The site on the Imm45 family immunity protein from Herbaspirillum frisingense posed a problem of mixed chemistry. Hydrophobic side chains lay among loops that exposed backbone groups and charges of both signs, so a binder had to cover greasy surface while leaving the polar groups with partners or water. The starting design was a helical minibinder of 75 residues that met the site with its first two helices.

Target sequence: MNWQKLSDYKYLSLYRGSLIRFAASHPFEEEVVMIICDSPRGDSRLGMITLTGKKGGYNCFTWFPEWALNMNGSITAGLIYKNWASWVWPEWSPDSAWILPEGLSADDLH

Starting binder sequence: MSPRERERSRLIFQLMVKAVARFIRRTGLRTPEDRRQAAELIIALRRFAERDGVDRAEIERHLDRLERLVAEILS

A model of the two together, with the target as the first chain:
């Protein structure tokens, strides 16, 4: 599993199924994992769904703006870093975040 | 799609279903925003699973369970 630190790999592309992991509680009592997914509205936009969270998935849905998408259906990690407060969570830092661009493998899931 | 890839897709879908169920239970769908978000989540799960090739019967089974959970909480 090749978790990569978001702040060091801002030029990587993330796709449907890519994961983002970050510390979400004070004082880091819980780790949040989000998965990149399709918008529920039948457009071509991407967003994120929280897989874990200290308050049982207390949010986050975010639907990335259409202008943020690359033509191949990906979003650049650095754009998420730059827009972290607006798209992910205003109370936490993107510097604690890690990305898994390829997502979970069969071996990870058994 | 290989059997291994199909199993991977199924397991990821199940993780996502569990996350949505957790959201529904924790929020109790107390506000209109919570209810709207739950509805959008269920749609997003369906789209992800369909594009990922999860068996249709399995998709419907899990999503029906989420809809029943919503109905129970709102009753």
């Amino acid at each position: 599993m090749n978790w990569q630190k978001l702040s060091d790999y801002k030029y990587l592309s993330l796709y449907r199924g890519s994961l983002i992991r970050f510390a979400a509680s004070h004082p880091f009592e819980e780790e949040v994992v989000m998965i990149i997914c399709d918008s529920p509205r039948g457009d071509s936009r991407l967003g994120m769904i929280t897989l874990t969270g200290k308050k049982g998935g207390y949010n986050c849905f975010t639907w990335f703006p259409e202008w943020a998408l690359n033509m191949n259906g990906s979003i650049t990690a650095g754009l998420i870093y730059k827009n972290w407060a607006s798209w992910v969570w205003p109370e936490w830092s993107p510097d604690s975040a890690w990305i898994l661009p390829e997502g979970l493998s069969a071996d990870d899931l058994h | 799609m290989s059997p291994r890839e199909r199993e991977r897709s199924r397991l990821i879908f199940q993780l996502m279903v569990k996350a949505v169920a957790r959201f529904i239970r924790r929020t109790g769908l107390r506000t209109p925003e919570d209810r709207r978000q739950a509805a959008e989540l269920i749609i997003a799960l369906r789209r992800f699973a369909e594009r990922d090739g999860v068996d249709r019967a399995e998709i419907e089974r899990h999503l029906d369970r989420l809809e029943r959970l919503v109905a129970e909480i709102l009753s």

Nothing was tested at the bench, and all structures and effects on binding were computed. Each step applied its substitutions to the best design so far, initially the starting sequence, and was compared with that design.

Step 1 made R36I+E40K in the binder's second helix. R36 had sat near the like charge of target R41, while E40 had formed a salt bridge with that arginine and lain against target P40. The R36I+E40K variant was predicted to bind far less strongly and was dropped. It had no reliably modelled pose. Turning a salt bridge into a meeting of positive charges was a plausible cause, though the two substitutions could not be judged separately.

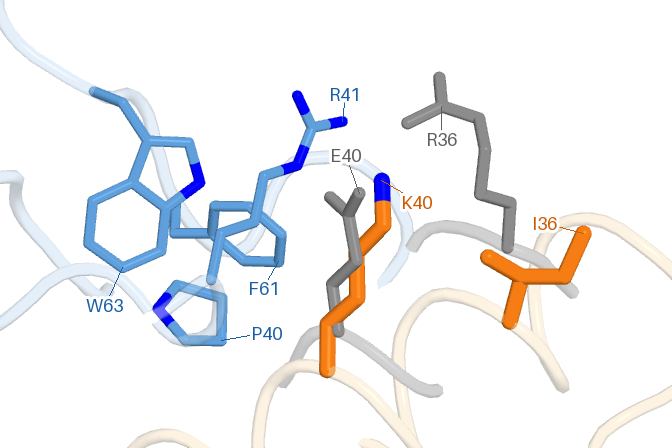
R36I+E40K near target P40, R41, F61 and W63, with old side chains in gray, new ones in orange and target residues in blue. Dashes in these pictures mark polar contacts in a single prediction; some don't hold up in repeat predictions, and the text doesn't count them.

Step 2 made F48W+R51Y, further along the same helix. F48 had rested on target R16, G17, I35 and C37, and R51 had run alongside target R16 and paired with target D38. With F48W+R51Y in place, the binder was predicted to underperform the best design so far by a wide margin, and both were discarded. Its placement on the target was uncertain. Tyrosine could not supply the charge for the salt bridge, and the larger indole may have crowded its surroundings, but either could have been responsible.

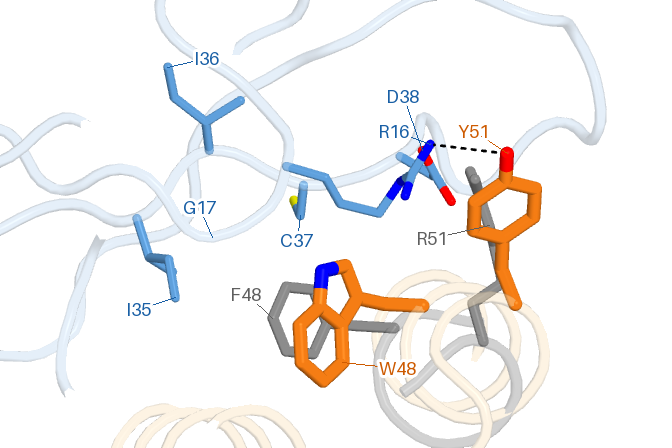
F48W+R51Y near target R16, G17, I35, C37 and D38.

Step 3 made L11E in the first helix, where the leucine had packed against target L109. The sequence containing L11E was predicted to bind much more loosely and was set aside. No dependable complex emerged. Binder R8 and I12 also touched target L109, so a carboxylate here would presumably have shed water to enter a hydrophobic cluster, with little gained in return.

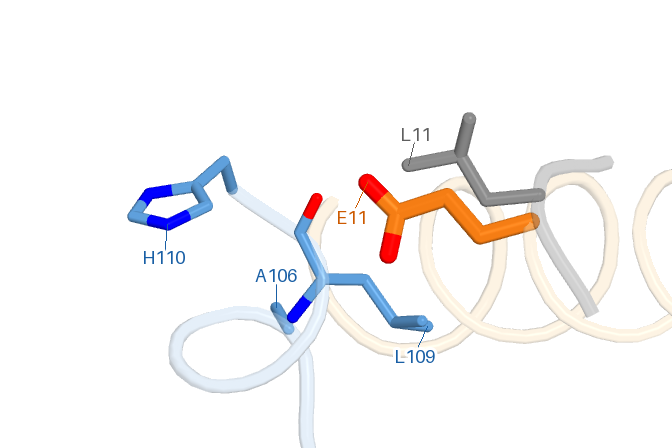
L11E, overlaid on the earlier design's pose, near target A106, L109 and H110.

Step 4 made A44F in the middle of the second helix, where the alanine's methyl group had met target P40. The binder with A44F was expected to bind far less avidly than the best design so far, so alanine stayed. The variant could not be positioned with confidence. The helix probably passed too close to the target's loop to admit a phenyl ring.

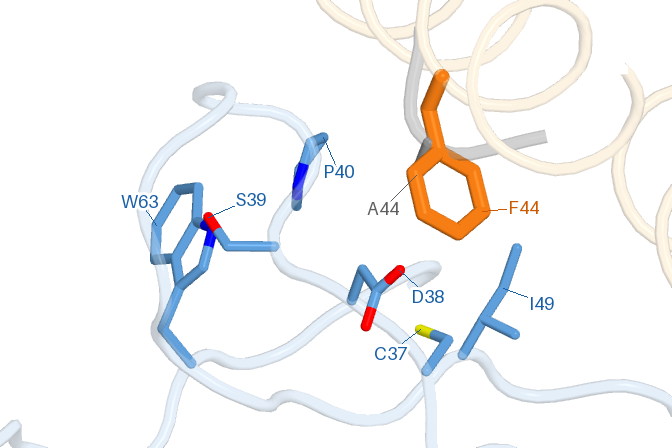
A44F near target C37, P40, I49 and W63.

Step 5 made Q37E in the second helix, where the glutamine had lain against target F61. The predicted effect of Q37E on binding was strongly unfavorable, and it was not kept. The model gave no trustworthy pose. Since glutamate has nearly the shape of glutamine, charge was the likely difficulty: a neutral amide tolerates partial burial against an aromatic ring better than an anion does.

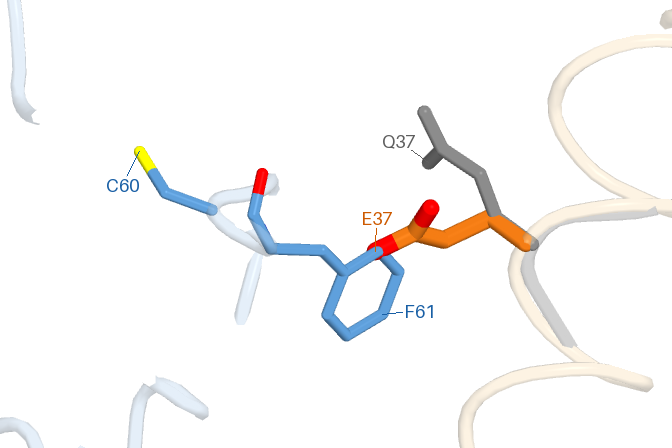
Q37E, overlaid on the earlier design's pose, near target C60 and F61.

Step 6 made D52E in the second helix, where the aspartate had formed a salt bridge with target R16. The short version for D52E was a prediction of much worse binding, and aspartate was retained. The binding mode became uncertain even though the charge was unchanged. An extra methylene may have carried the carboxylate out of position or made it costlier to hold still, although no contacts were available to check this.

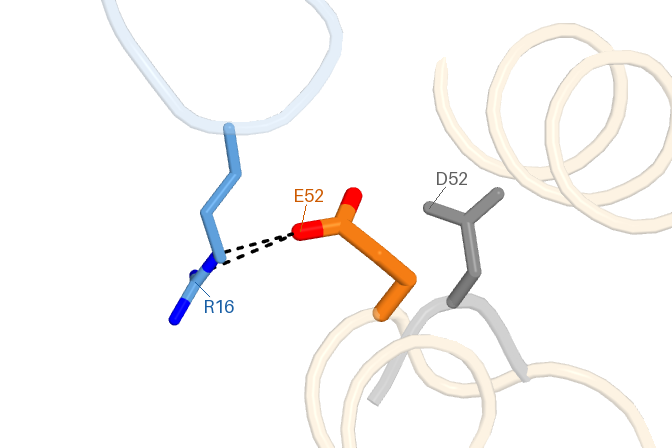
D52E beside target R16.

Step 7 made F23N in the first helix, where the phenyl ring had rested on target G57. The F23N variant was predicted to bind more strongly, and it became the best design so far. N23 still touched target G57, now hydrogen bonded to its backbone, and also reached target C60, while binder R26 stopped packing against target K55. Glycine leaves its backbone accessible, and an amide could use that polarity as a phenyl ring could not, which may have explained the gain.

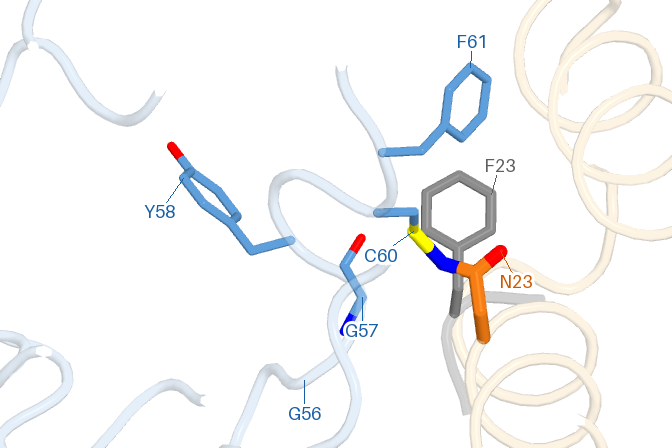
F23N near target G56, G57, C60 and F61.

Step 8 made A44Q, again replacing the methyl group that faced target P40. With A44Q in place, the binder was predicted to fall far short of the best design so far, and the substitution was dropped. No convincing pose was found. A flexible polar side chain had now fared as poorly as a rigid aromatic one, which pointed to size as the shared problem.

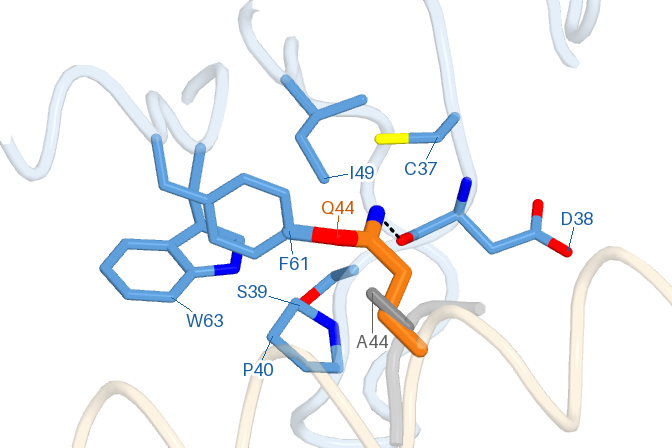
A44Q near target C37, P40, I49 and W63.

Step 9 made E7S early in the first helix, where the glutamate had only grazed target H110. The sequence containing E7S was predicted to bind more tightly and was carried forward along with N23. S7 had no lasting contact with the target. On the second helix, binder E40 gained a hydrogen bond to target W63 and lost its packing against target F61. Removing an acid from the region facing target D107 may have eased repulsion, but the contacts did not establish a cause.

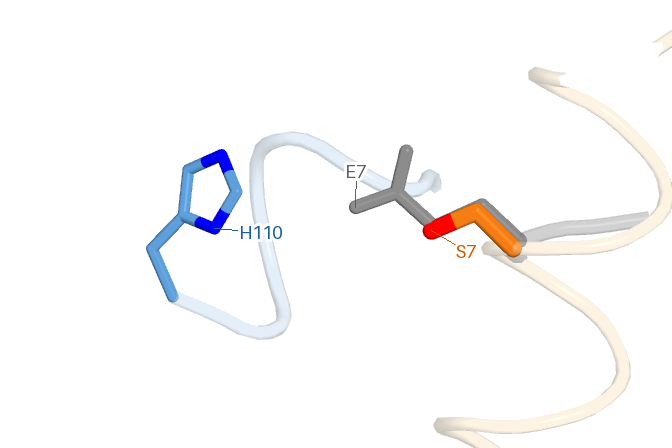
E7S near target H110.

Step 10 made A57E in the third helix, at a position with no regular contact with the target. The binder with A57E was expected to bind much less avidly than the best design so far and was discarded. E57 did not engage the target either, yet the hydrogen bond from binder E40 to target W63 disappeared. An indirect effect on the helical bundle was possible, but the local contacts offered no explanation.

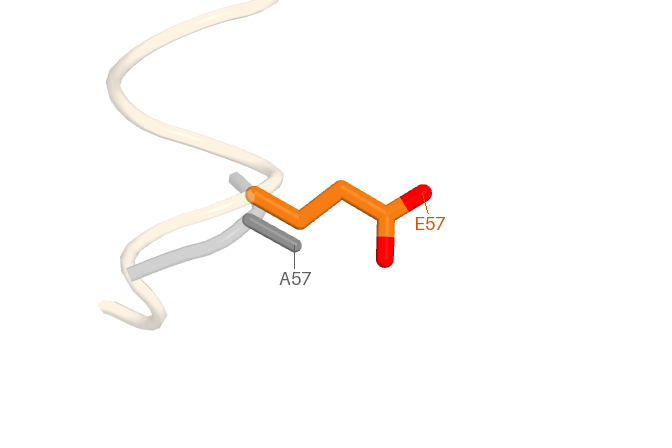
A57E, with no target residue close enough to be drawn.

Step 11 made F48W alone. In the current design, F48 had packed on target R16, G17 and C37 and shared a hydrogen bond involving backbone with that arginine. The computed effect of F48W on binding was strongly unfavorable, and phenylalanine stayed. The pose was no longer well defined. In this sequence, which carried N23, the larger ring apparently could not be accommodated.

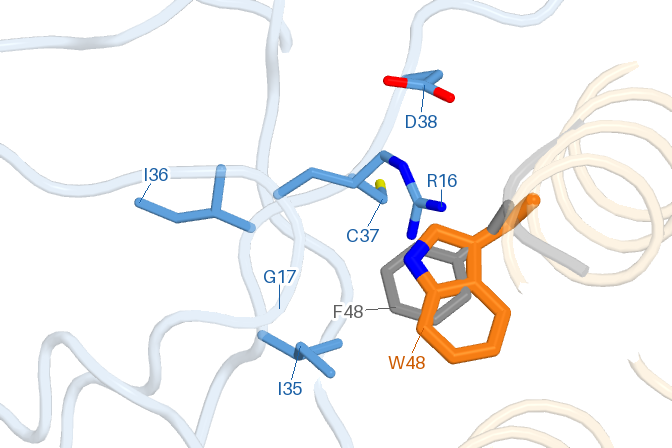
F48W near target R16, G17, I35, C37 and D38.

Step 12 made N23W+F48W, one substitution in each contacting helix. By this point N23 had only been packing on target C60, and F48 had kept its contacts with target R16, G17 and C37. The short version for N23W+F48W was a prediction of better binding, and both joined S7 in the best design so far. W23 spanned target C60 and F61. W48 preserved the phenylalanine's contacts and added a hydrogen bond involving backbone with target D38, while binder L41 lost touch with target I49.

This variant differed from that of step 11 only at position 23, so W23 made the difference when W48 was present. Its broad ring may have anchored the binder in a position that left room for the other indole. Whether W48 improved on phenylalanine in that setting remained unknown, since W23 was not tried with F48.

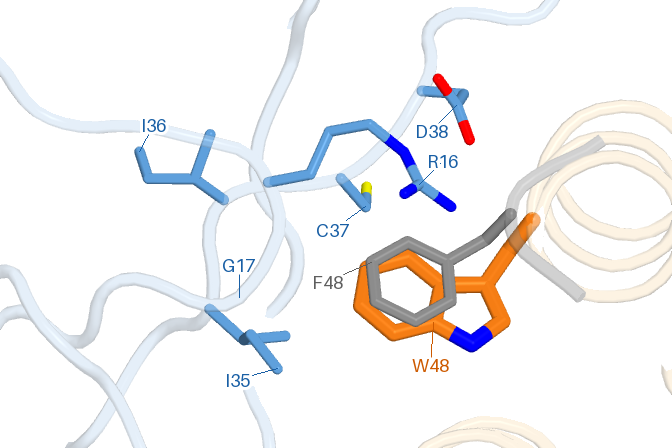
F48W, from the N23W+F48W variant, near target R16, G17, C37 and D38.

Step 13 made R51H. The arginine had formed a salt bridge with target D38 while lying against target R16, despite their like charges. The R51H variant was predicted to bind far less strongly and was not adopted. H51 packed on target R16 and hydrogen bonded to it, and binder L41 regained target I49, but the salt bridge was gone. That ion pair seemed to be worth more than relief from the neighboring positive charge, and histidine, shorter and mostly neutral, could not replace it.

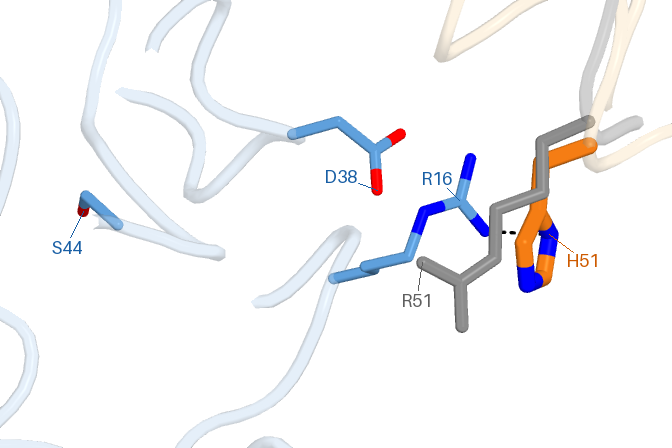
R51H near target R16, D38 and S44.

Step 14 made W23N+R36E. W23 had covered target C60 and F61, whereas R36 no longer had any consistent contact with the target. With W23N+R36E in place, the binder was predicted to perform far below the best design so far, and neither was kept. It lacked a credible pose. The reversion recreated the N23 and W48 combination of step 11, which was probably enough to account for the result and left the effect of E36 unresolved.

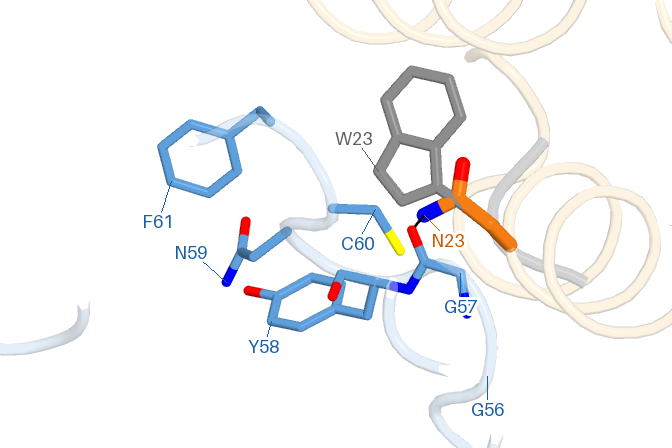
W23N, from the W23N+R36E variant, near target G57, C60 and F61.

Step 15 made S7E, at a serine that had been lightly brushing target H110. The sequence containing S7E was predicted to bind much more loosely, so serine stayed. E7 only skimmed target A106, while binder R4 lost its packing on that alanine and binder R8 and I12 lost theirs on target L109. In agreement with step 9, glutamate appeared to be a liability here, perhaps because it disturbed how its neighbors sat on the target's C-terminal segment.

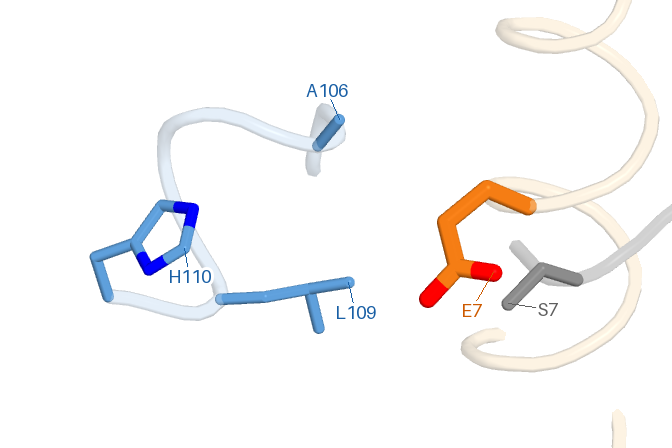
S7E near target A106, L109 and H110.

Step 16 made K18R in the first helix, where the lysine had made no sustained contact with the target. The binder with K18R was expected to bind far less avidly than the best design so far and was set aside. R18 also stayed clear of the target, but binder M16 lost its packing on target I49, as did binder R47 on target D38. Those losses suggested a shift in the interface without explaining why so conservative a substitution would cause one.

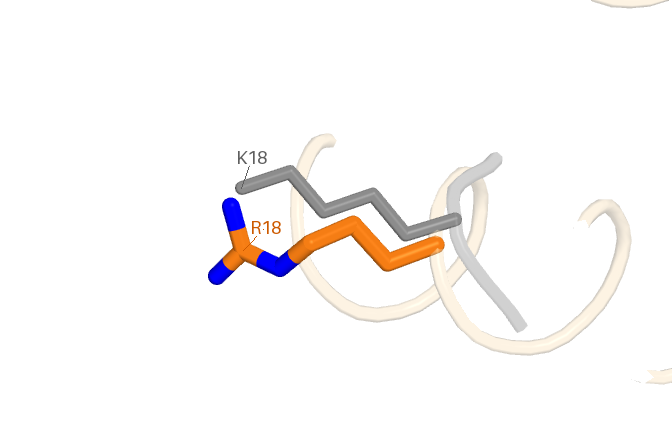
K18R, with no target residue near enough to be drawn.

Step 17 made R51H+E67D. R51 had paired with target D38 beside target R16, and E67, in the third helix, had stayed away from the interface. The predicted effect of R51H+E67D on binding was strongly unfavorable, and both were dropped. H51 again hydrogen bonded to target R16 at the expense of the salt bridge, and D67 found no target partner. Binder L41 recovered target I49, but binder R8 lost its packing on target L109 and binder W23 on target F61. Given step 13, the histidine was probably sufficient cause, and E67D provided no rescue.

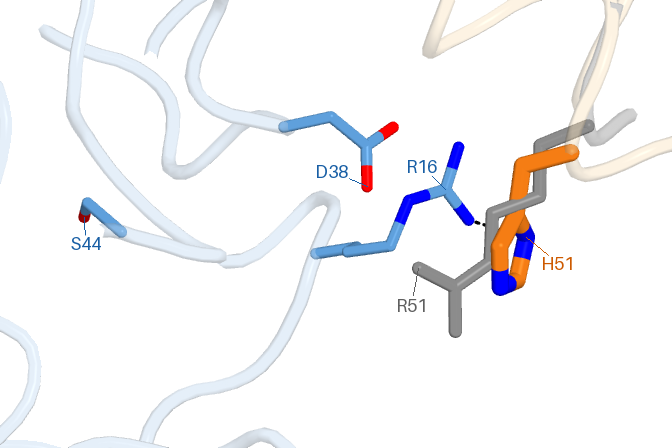
R51H, from the R51H+E67D variant, near target R16, D38 and S44.

Step 18 made S7E+R36E. S7 had made only glancing contact with target H110, and R36 had had no stable partner on the target. The short version for S7E+R36E was a prediction of much worse binding, and the pair was discarded. No reliable pose remained. S7E alone had already been costly but had kept its pose, so the charge reversal at position 36 may have done further harm, although it was never tried by itself.

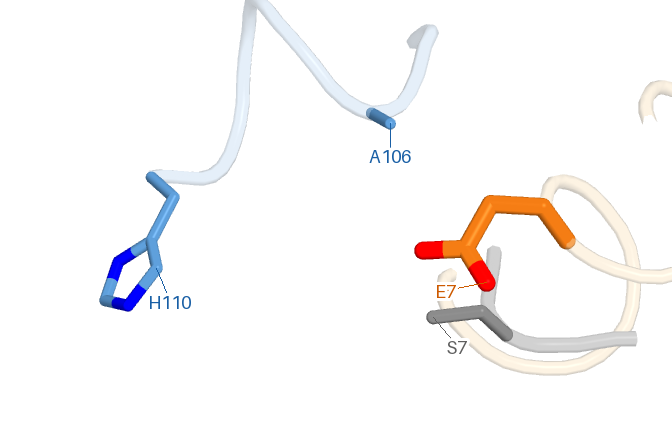
S7E, from the S7E+R36E variant, near target A106 and H110.

Step 19 made R47Q in the second helix. The arginine had lain across target D38 and P40 and hydrogen bonded to the backbone of target S39 and P40. The R47Q variant was predicted to bind far less strongly and was not kept. Its position on the target could not be modelled with confidence. Glutamine can donate hydrogen bonds, but it likely lacked the reach and positive charge that let a guanidinium group hold this loop.

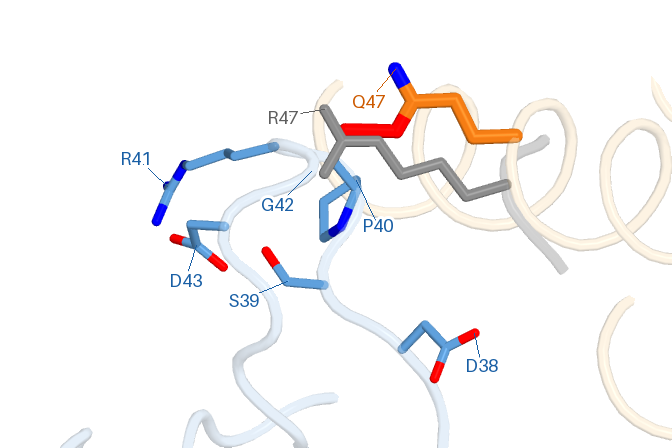
R47Q near target D38, S39, P40 and R41.

The best design overall was the one from step 12, which differed from the start by E7S+F23W+F48W. It had a confidently modelled interface and was predicted to bind far better than the starting design.

Final binder sequence: MSPRERSRSRLIFQLMVKAVARWIRRTGLRTPEDRRQAAELIIALRRWAERDGVDRAEIERHLDRLERLVAEILS

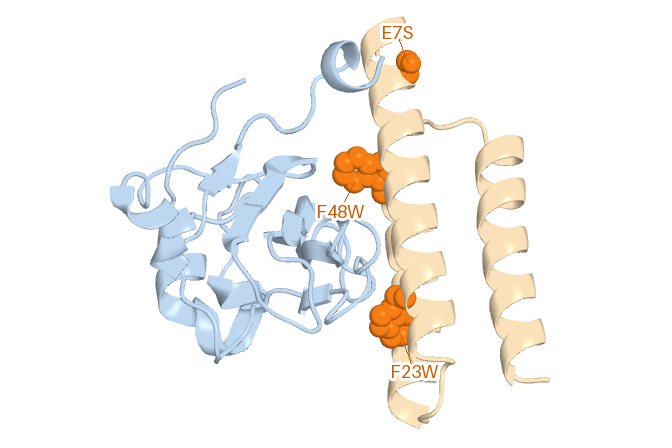
The whole final complex, with the target in pale blue, the binder in pale orange and the side chains that differ from the start as orange spheres.

For this target, the predictions favored a first helix with hydrophobic L11 and I12 against target L109 and a small, neutral serine at position 7. The modelled interface also used binder R4 to pair with target D107, R8 and R22 to hold target backbone, and M16 and A19 for hydrophobic packing, though none of these was varied. At position 23, asparagine was favored over phenylalanine alongside F48, but W48 was tolerated only together with W23, whose ring covered target C60 and F61.

On the second helix, the predictions favored neutral Q37 against target F61, a very small residue at position 44 against target P40, and the long, positive R47 along that loop's backbone. They also favored keeping the salt bridges from binder R51 to target D38, from binder D52 to target R16 and, with less direct evidence, from binder E40 to target R41. The substitutions to avoid were glutamate at positions 7, 11 and 37, bulk at 44, shorter neutral residues at 47 and 51, and a longer acid at 52. Positions away from the interface also called for caution, since both A57E and K18R carried large predicted penalties without engaging the target.